# An antibody Fv against a Bacillales N-acetyltransferase

Target, an N-acetyltransferase from Bacillales: MEIKQTVNKFYVGEESQPSAEITFVPAGDQRFIIDHTFVSDDLRGQGMGLQLVERVVQHAREQGKMIVPLCPFAKKTIDQHQHLQDVLVK

Starting Fv: VH: QVQLQQPGAELVKPGASVKLSCKASGYTSTNAVMHWVKQRPGRGLEWIGRIYDPGVYTKYNEKFKSKATLTVDKPSSTAYMQLSSLTSEDSAVYYCAREELSIKDDLEYWGQGTTLTVSS VL: QAVVTQESALTTSPGETVTLTCRSSTGAIADGDDTNWVQEKPDHLFTGLIGGTTNRVPGVPARFSGSLIGDKAALTITGAQTEDEAIYFCALGIYELLVFGGGTKLTVL

Structure prediction before any mutation:
Amino acid sequence: MEIKQTVNKFYVGEESQPSAEITFVPAGDQRFIIDHTFVSDDLRGQGMGLQLVERVVQHAREQGKMIVPLCPFAKKTIDQHQHLQDVLVK
Amino acid sequence: QVQLQQPGAELVKPGASVKLSCKASGYTSTNAVMHWVKQRPGRGLEWIGRIYDPGVYTKYNEKFKSKATLTVDKPSSTAYMQLSSLTSEDSAVYYCAREELSIKDDLEYWGQGTTLTVSS
Amino acid sequence: QAVVTQESALTTSPGETVTLTCRSSTGAIADGDDTNWVQEKPDHLFTGLIGGTTNRVPGVPARFSGSLIGDKAALTITGAQTEDEAIYFCALGIYELLVFGGGTKLTVL
């Protein structure tokens, strides 16, 4: 399934009713906060949530920013995947 | 170790506002979230919201969005929750709880709570 | 609004294994969800036990473990002790929100 992007969101499906989405917001000039992650039940267990987190991490790397994962899913996902941790705020 | 200091009690009149404090000490990381929680007898715990300090980013339980305002004072390491338009329904024990984002824990450290009494 | 449900009370004996559960009204608790367990002892003494569903807070005794069992999150106390008599809350991260269960009163006789 194709991951699409708006200004502060990556999502799957329709923008108004996404099947999966992740949102992030600027926090100062050096950080993104991941504040919301949603994966519909029929997409759970298929790695969609991880793919969304990976896309935000790649976006942060491209922008030279660090990530604060306030969303519990994003926090746990990054914690479980060491290759995503280079952008974590310490 | 991490300690969260809260005043033991506050007594206020209906219609007033109050600002509850939570002073943190003993932590090794400034990358943390302060949560606020309401407890009434027999009603369990209600999450009010959280505040992330360097960016002053807040998230509220919708039930409390017009009641509570969360702030931090970084120089004093003190988080605050202001409760407005107080009624008897706001009488409760209010806790702060600290989540340190640099470790794999969540709600590890709790204050001992402030007992708020709203008395006509 | 999501509702998080726990057993209201459980009784165990010293040395026994007891499991407390935590269920969400929004569906099965999955591996990617963030479940927390918190202990309340008398005089409003709260202590975090488990975060991230399985991660024991440093200093918490090894007899406490967190897991998923079927659709539910679980806190297991292996070899319960009399000092474990307390109220145990789960808190579930649901999207960007945190929702507490009603708490389980554990009696150790």

The site spans strand residues from Arg31 to Val39, a stretch from Val68 that enters a helix at Pro72, and loops carrying Arg44 and Leu88 to Lys90. Antibody residues are marked VH or VL and numbered sequentially along each chain; unmarked residues are the target's. Each mutant is built on and compared with the template, the best design so far. All structures and outcomes are computed, with no experimental check.

## The strands and the Arg44 loop

VH Y52M/VL Y95V replaces two tyrosines. VH Tyr52 hydrogen bonds to Arg31 and packs against Ile33, Val68 and Leu70, while VL Tyr95 rests on Phe38. The pair is predicted to destabilize the complex severely. No reliable pose emerges, and either lost ring could be responsible.

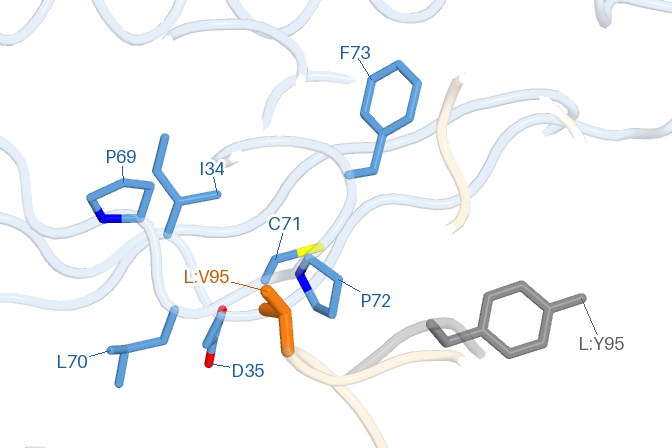
VL Y95V overlaid on the template's pose near Asp35, Leu70 and Pro72, with the old side chain gray, the new one orange and target residues blue. These views use one predicted model apiece and draw its polar contacts as dashes; some don't hold up in repeat predictions, and the text doesn't count them.

VL D33S removes an aspartate that forms a salt bridge with Arg44. Predicted binding is about unchanged, and the template stays. The serine only grazes Lys76, but VL Asp31 takes over the bridge, which probably compensates.

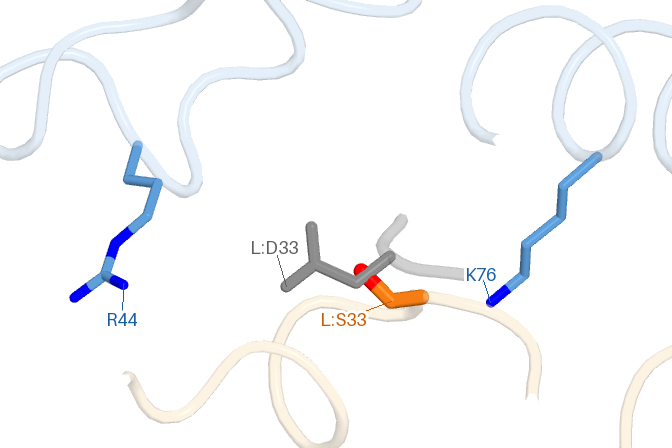
VL D33S with Arg44 and Lys76.

VH Y52W/Y57W with VL N55K enlarges two rings and adds a positive charge. Besides VH Tyr52, it alters VH Tyr57, which contacts Val25, Ile33, Asp35 and Leu70, and VL Asn55, which brushes Asp79. Binding is predicted to weaken sharply. The model cannot place the Fv with confidence; crowding by the tryptophans is one possible cause.

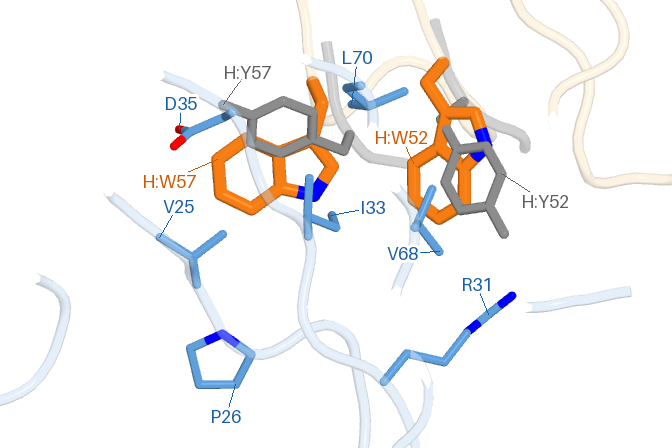
VH Y52W/Y57W with Arg31, Ile33, Asp35 and Leu70.

VH Y52R/VL E96N exchanges the tyrosine at Arg31 and a glutamate that hydrogen bonds to His36. The mutant is predicted to destabilize the complex greatly and has no dependable pose. An arginine beside Arg31 may be repelled, although the VL change could contribute.

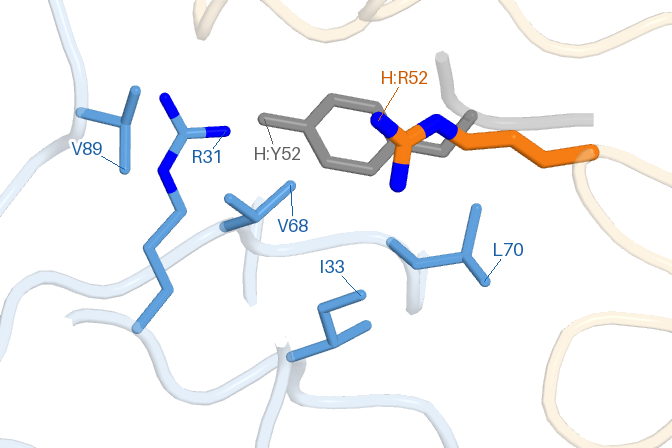
VH Y52R with Arg31, Ile33, Val68 and Leu70.

VH S29P/Y52R pairs that arginine with a proline in place of a serine that has no steady contact. Predicted binding again falls steeply, with the pose unresolved. The shared arginine is the likelier cause, but it is not tested alone.

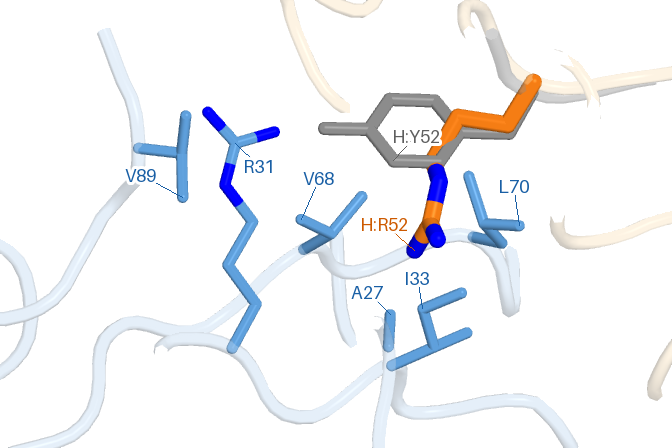
VH Y52R overlaid on the template's pose near Arg31, Ile33 and Val68.

## Leu70 and the start of the helix

VH K104G with VL D33E/G93D alters a lysine that skims Asp79, the aspartate paired with Arg44, and a glycine just reaching Pro72. This combination is predicted to strengthen binding and becomes the template. VL Asp93 packs on Pro72, while VH Gly104 and VL Glu33 lightly touch Lys75 and Lys76, respectively. Added packing and less positive charge near these lysines may both help.

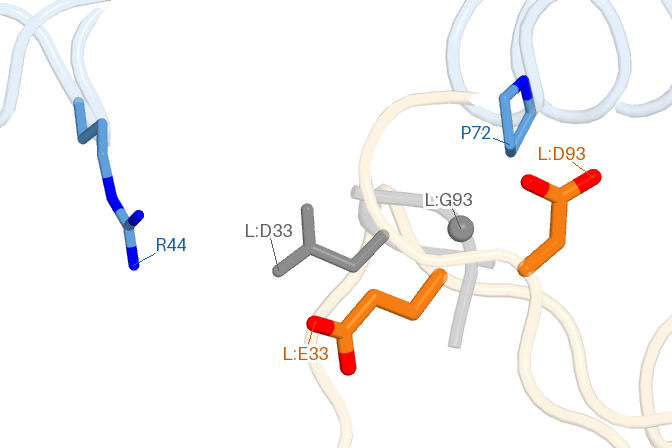
VL D33E/G93D with Arg44 and Pro72.

VL G32F puts a ring on a glycine that barely reaches Pro72 and Phe73. It is predicted to stabilize the complex and is kept. The phenylalanine packs on Phe73, probably burying hydrophobic surface that glycine leaves open, although VH Asp106 loses a salt bridge to Lys75.

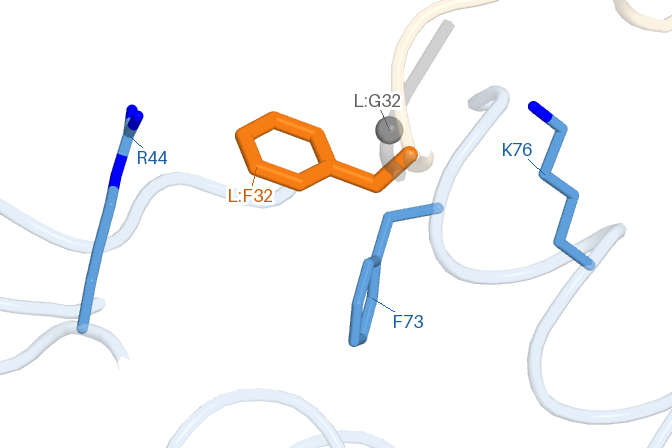
VL G32F with Arg44, Phe73 and Lys76.

VH L101D swaps a leucine lying against Leu70 for an acid. The prediction is much weaker binding. The aspartate holds no steady contact, and new contacts from VH Asn31 and VH Ile103 do not make up for it. A charge probably suits this hydrophobic spot poorly.

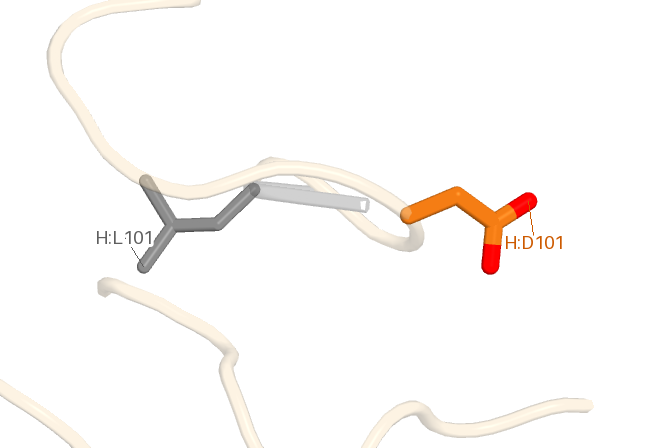
VH L101D, with the template overlaid on the mutant's pose and no target residue near enough to draw.

VL F32L/G52T changes the ring on Phe73 and a glycine that grazes Lys76. The mutant is predicted to destabilize the complex and is dropped. Leucine still packs on Phe73, whereas threonine finds no lasting partner. Leucine may cover the surface less well, but the two effects cannot be separated.

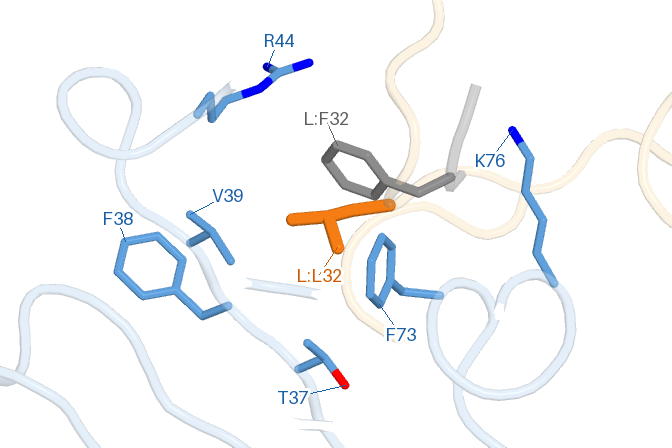
VL F32L with Thr37, Val39, Arg44 and Phe73.

## Around Arg31 and His36

VH Y52R with VL D34M/T53E replaces the tyrosine on Arg31, Ile33 and Val68, an aspartate against Pro72, and a threonine now without steady contact. A large loss of binding is predicted. As with the other VH Arg52 mutants, no trustworthy pose is found, leaving the VL changes unjudged.

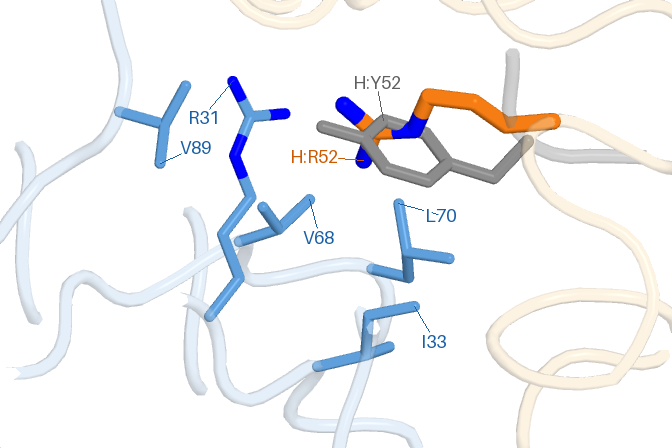
VH Y52R overlaid on the template's pose beside Arg31, Val68 and Leu70.

VH Y52W changes that tyrosine alone. It is predicted to destabilize the complex strongly. Tryptophan packs on Arg31 and Ile33 but loses the hydrogen bond and the Val68 contact. The position seems to need tyrosine's size and hydroxyl, which also fits the methionine and arginine mutants.

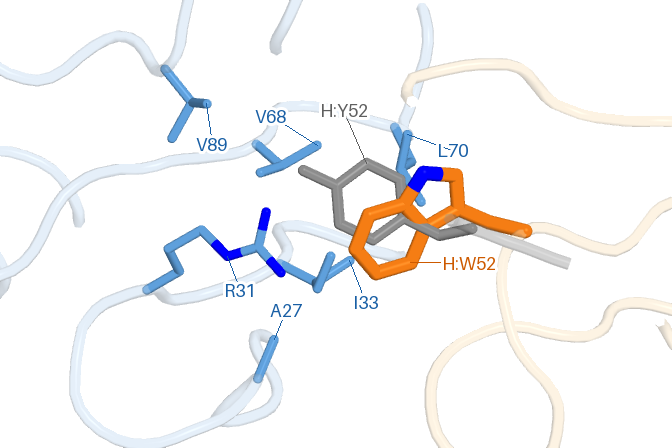
VH Y52W with Arg31, Ile33 and Val68.

VH G55E adds an acid where glycine makes no steady contact. Binding is predicted to strengthen, so the change joins the template. The glutamate packs on Ala27, taking over from VH Val56. That exchange explains little, though attraction to nearby Arg31 may contribute.

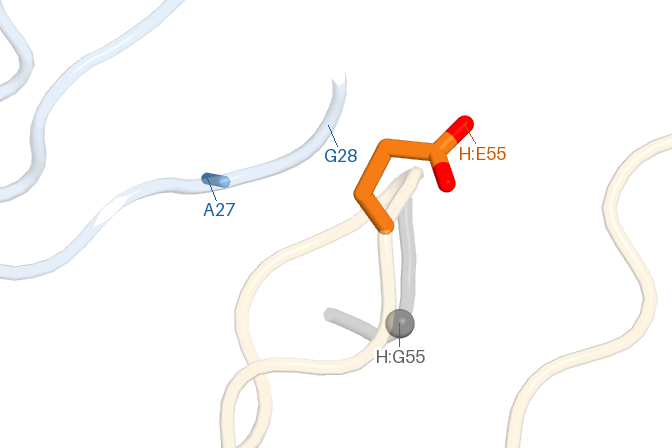
VH G55E with Ala27 and Gly28.

VH V56A with VL Y95D/E96S shortens a valine now without a partner, the tyrosine on Phe38, and the glutamate against Asp35 and His36. Together they are predicted to stabilize the complex, and all three carry forward. VL Asp95 hydrogen bonds to His36 and the Thr37 backbone, and VL Ser96 to the Leu70 backbone. VH Ala56 stays out of contact, while VH Glu55 gains a salt bridge with Arg31. Short polar side chains plausibly fit here, and taking an acid away from Asp35 may ease repulsion.

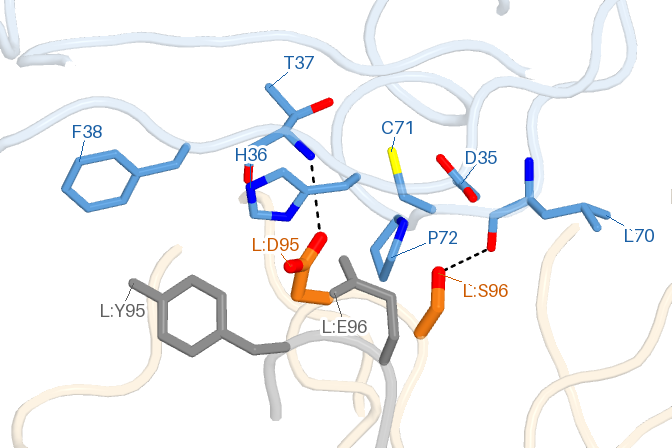
VL Y95D/E96S with Asp35, His36, Thr37 and Leu70.

## Lys75 and the C-terminal loop

VH D105M replaces an aspartate that packs on Lys75 and forms a salt bridge with it. Predicted stability hardly moves, and the template is retained. Methionine makes no steady contact, so this bridge appears dispensable.

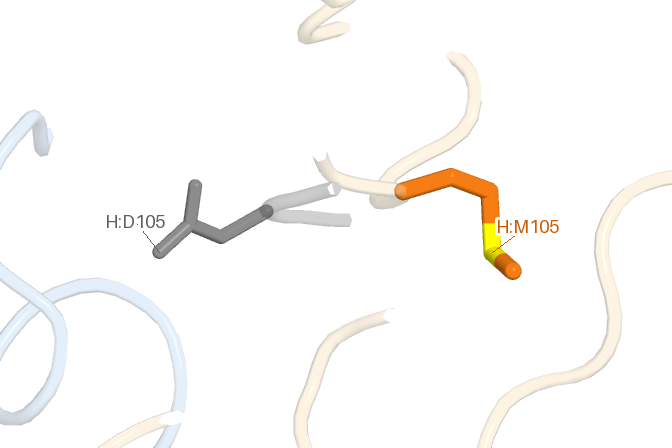
VH D105M, with the template overlaid on the mutant's pose and no target residue in drawing range.

VH N31W/E55N alters an asparagine that hydrogen bonds to the Val89 backbone and packs on Val89 and Lys90, along with the glutamate at Ala27 and Arg31. The pair is predicted to weaken binding greatly. Tryptophan keeps only the Val89 packing, VH Asn55 has no partner, and VH Leu101 leaves Leu70. Losing polar anchors in two loops may shift the fit.

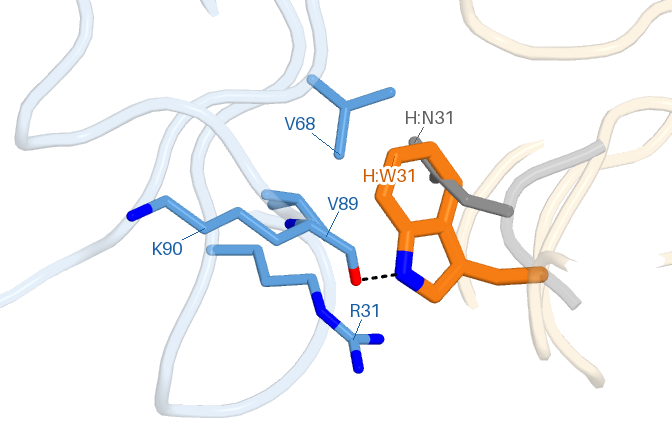
VH N31W with Val68, Val89 and Lys90.

VH S102P/VL A30T changes two residues without steady contacts. The model predicts stronger binding, and this becomes the template. The proline packs on Leu88, the threonine hydrogen bonds to Arg44, and VH Ile103 settles against Lys75, Asp79 and Leu88. Proline may stiffen the loop favorably, though either change could account for the gain.

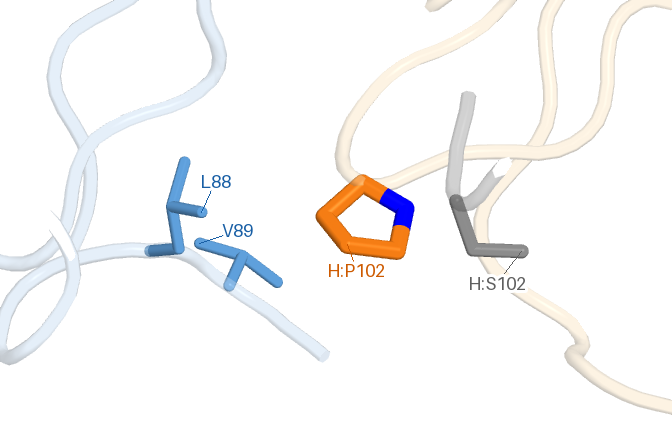
VH S102P with Leu88 and Val89.

VH L101F puts a ring in place of the leucine on Leu70. Binding is predicted to stay about level, so the leucine remains. Phenylalanine packs on Val68 and Val89 instead, apparently trading one hydrophobic contact for another.

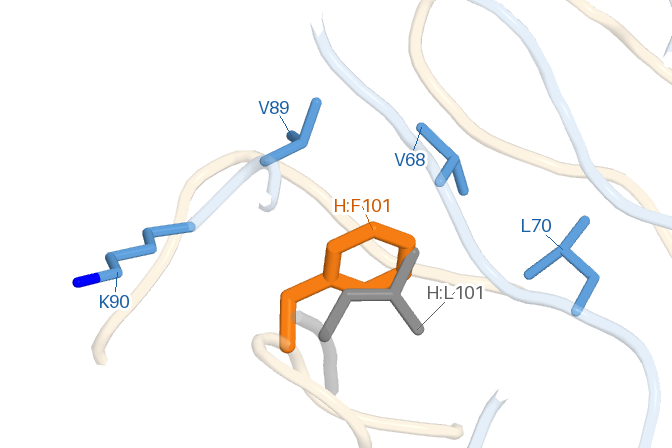
VH L101F with Val68, Leu70 and Val89.

## The resulting interface

The best design carries VH G55E/V56A/S102P/K104G and VL A30T/G32F/D33E/G93D/Y95D/E96S. It is predicted to bind far more strongly than the starting Fv, with a confidently modelled interface.

Final Fv: VH: QVQLQQPGAELVKPGASVKLSCKASGYTSTNAVMHWVKQRPGRGLEWIGRIYDPEAYTKYNEKFKSKATLTVDKPSSTAYMQLSSLTSEDSAVYYCAREELPIGDDLEYWGQGTTLTVSS VL: QAVVTQESALTTSPGETVTLTCRSSTGAITDFEDTNWVQEKPDHLFTGLIGGTTNRVPGVPARFSGSLIGDKAALTITGAQTEDEAIYFCALDIDSLLVFGGGTKLTVL

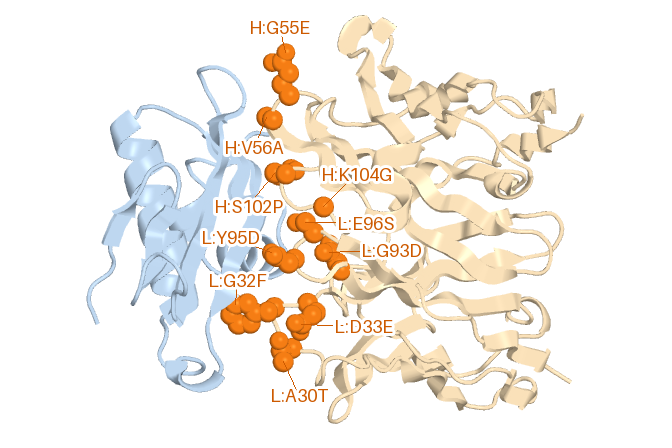
The final complex, with the target pale blue, the Fv pale orange and side chains that differ from the start as orange spheres.

The predictions favor tyrosine at VH 52, against Arg31, Ile33 and Val68, a hydrophobic side chain at VH 101, and phenylalanine at VL 32, on Phe73. Glutamate at VH 55 is also favored, although its contacts do not persist in the final model.

Support from grouped changes is less direct. It points to short polar residues at VL 95 and 96 near His36, aspartate at VL 93 on Pro72, proline at VH 102 on Leu88, and hydrogen bonds from VL Thr30 to Arg44 and VH Asn31 to the Val89 backbone. In the final model, VH Glu99 and VH Asp106 pair with Lys75, and VL Asp34 with Lys76, while the individual salt bridges from VL 33 and VH 105 seem expendable.

The predictions argue against replacing VH Tyr52, placing an acid at VH 101, or combining a bulky VH 31 with loss of the acid at VH 55.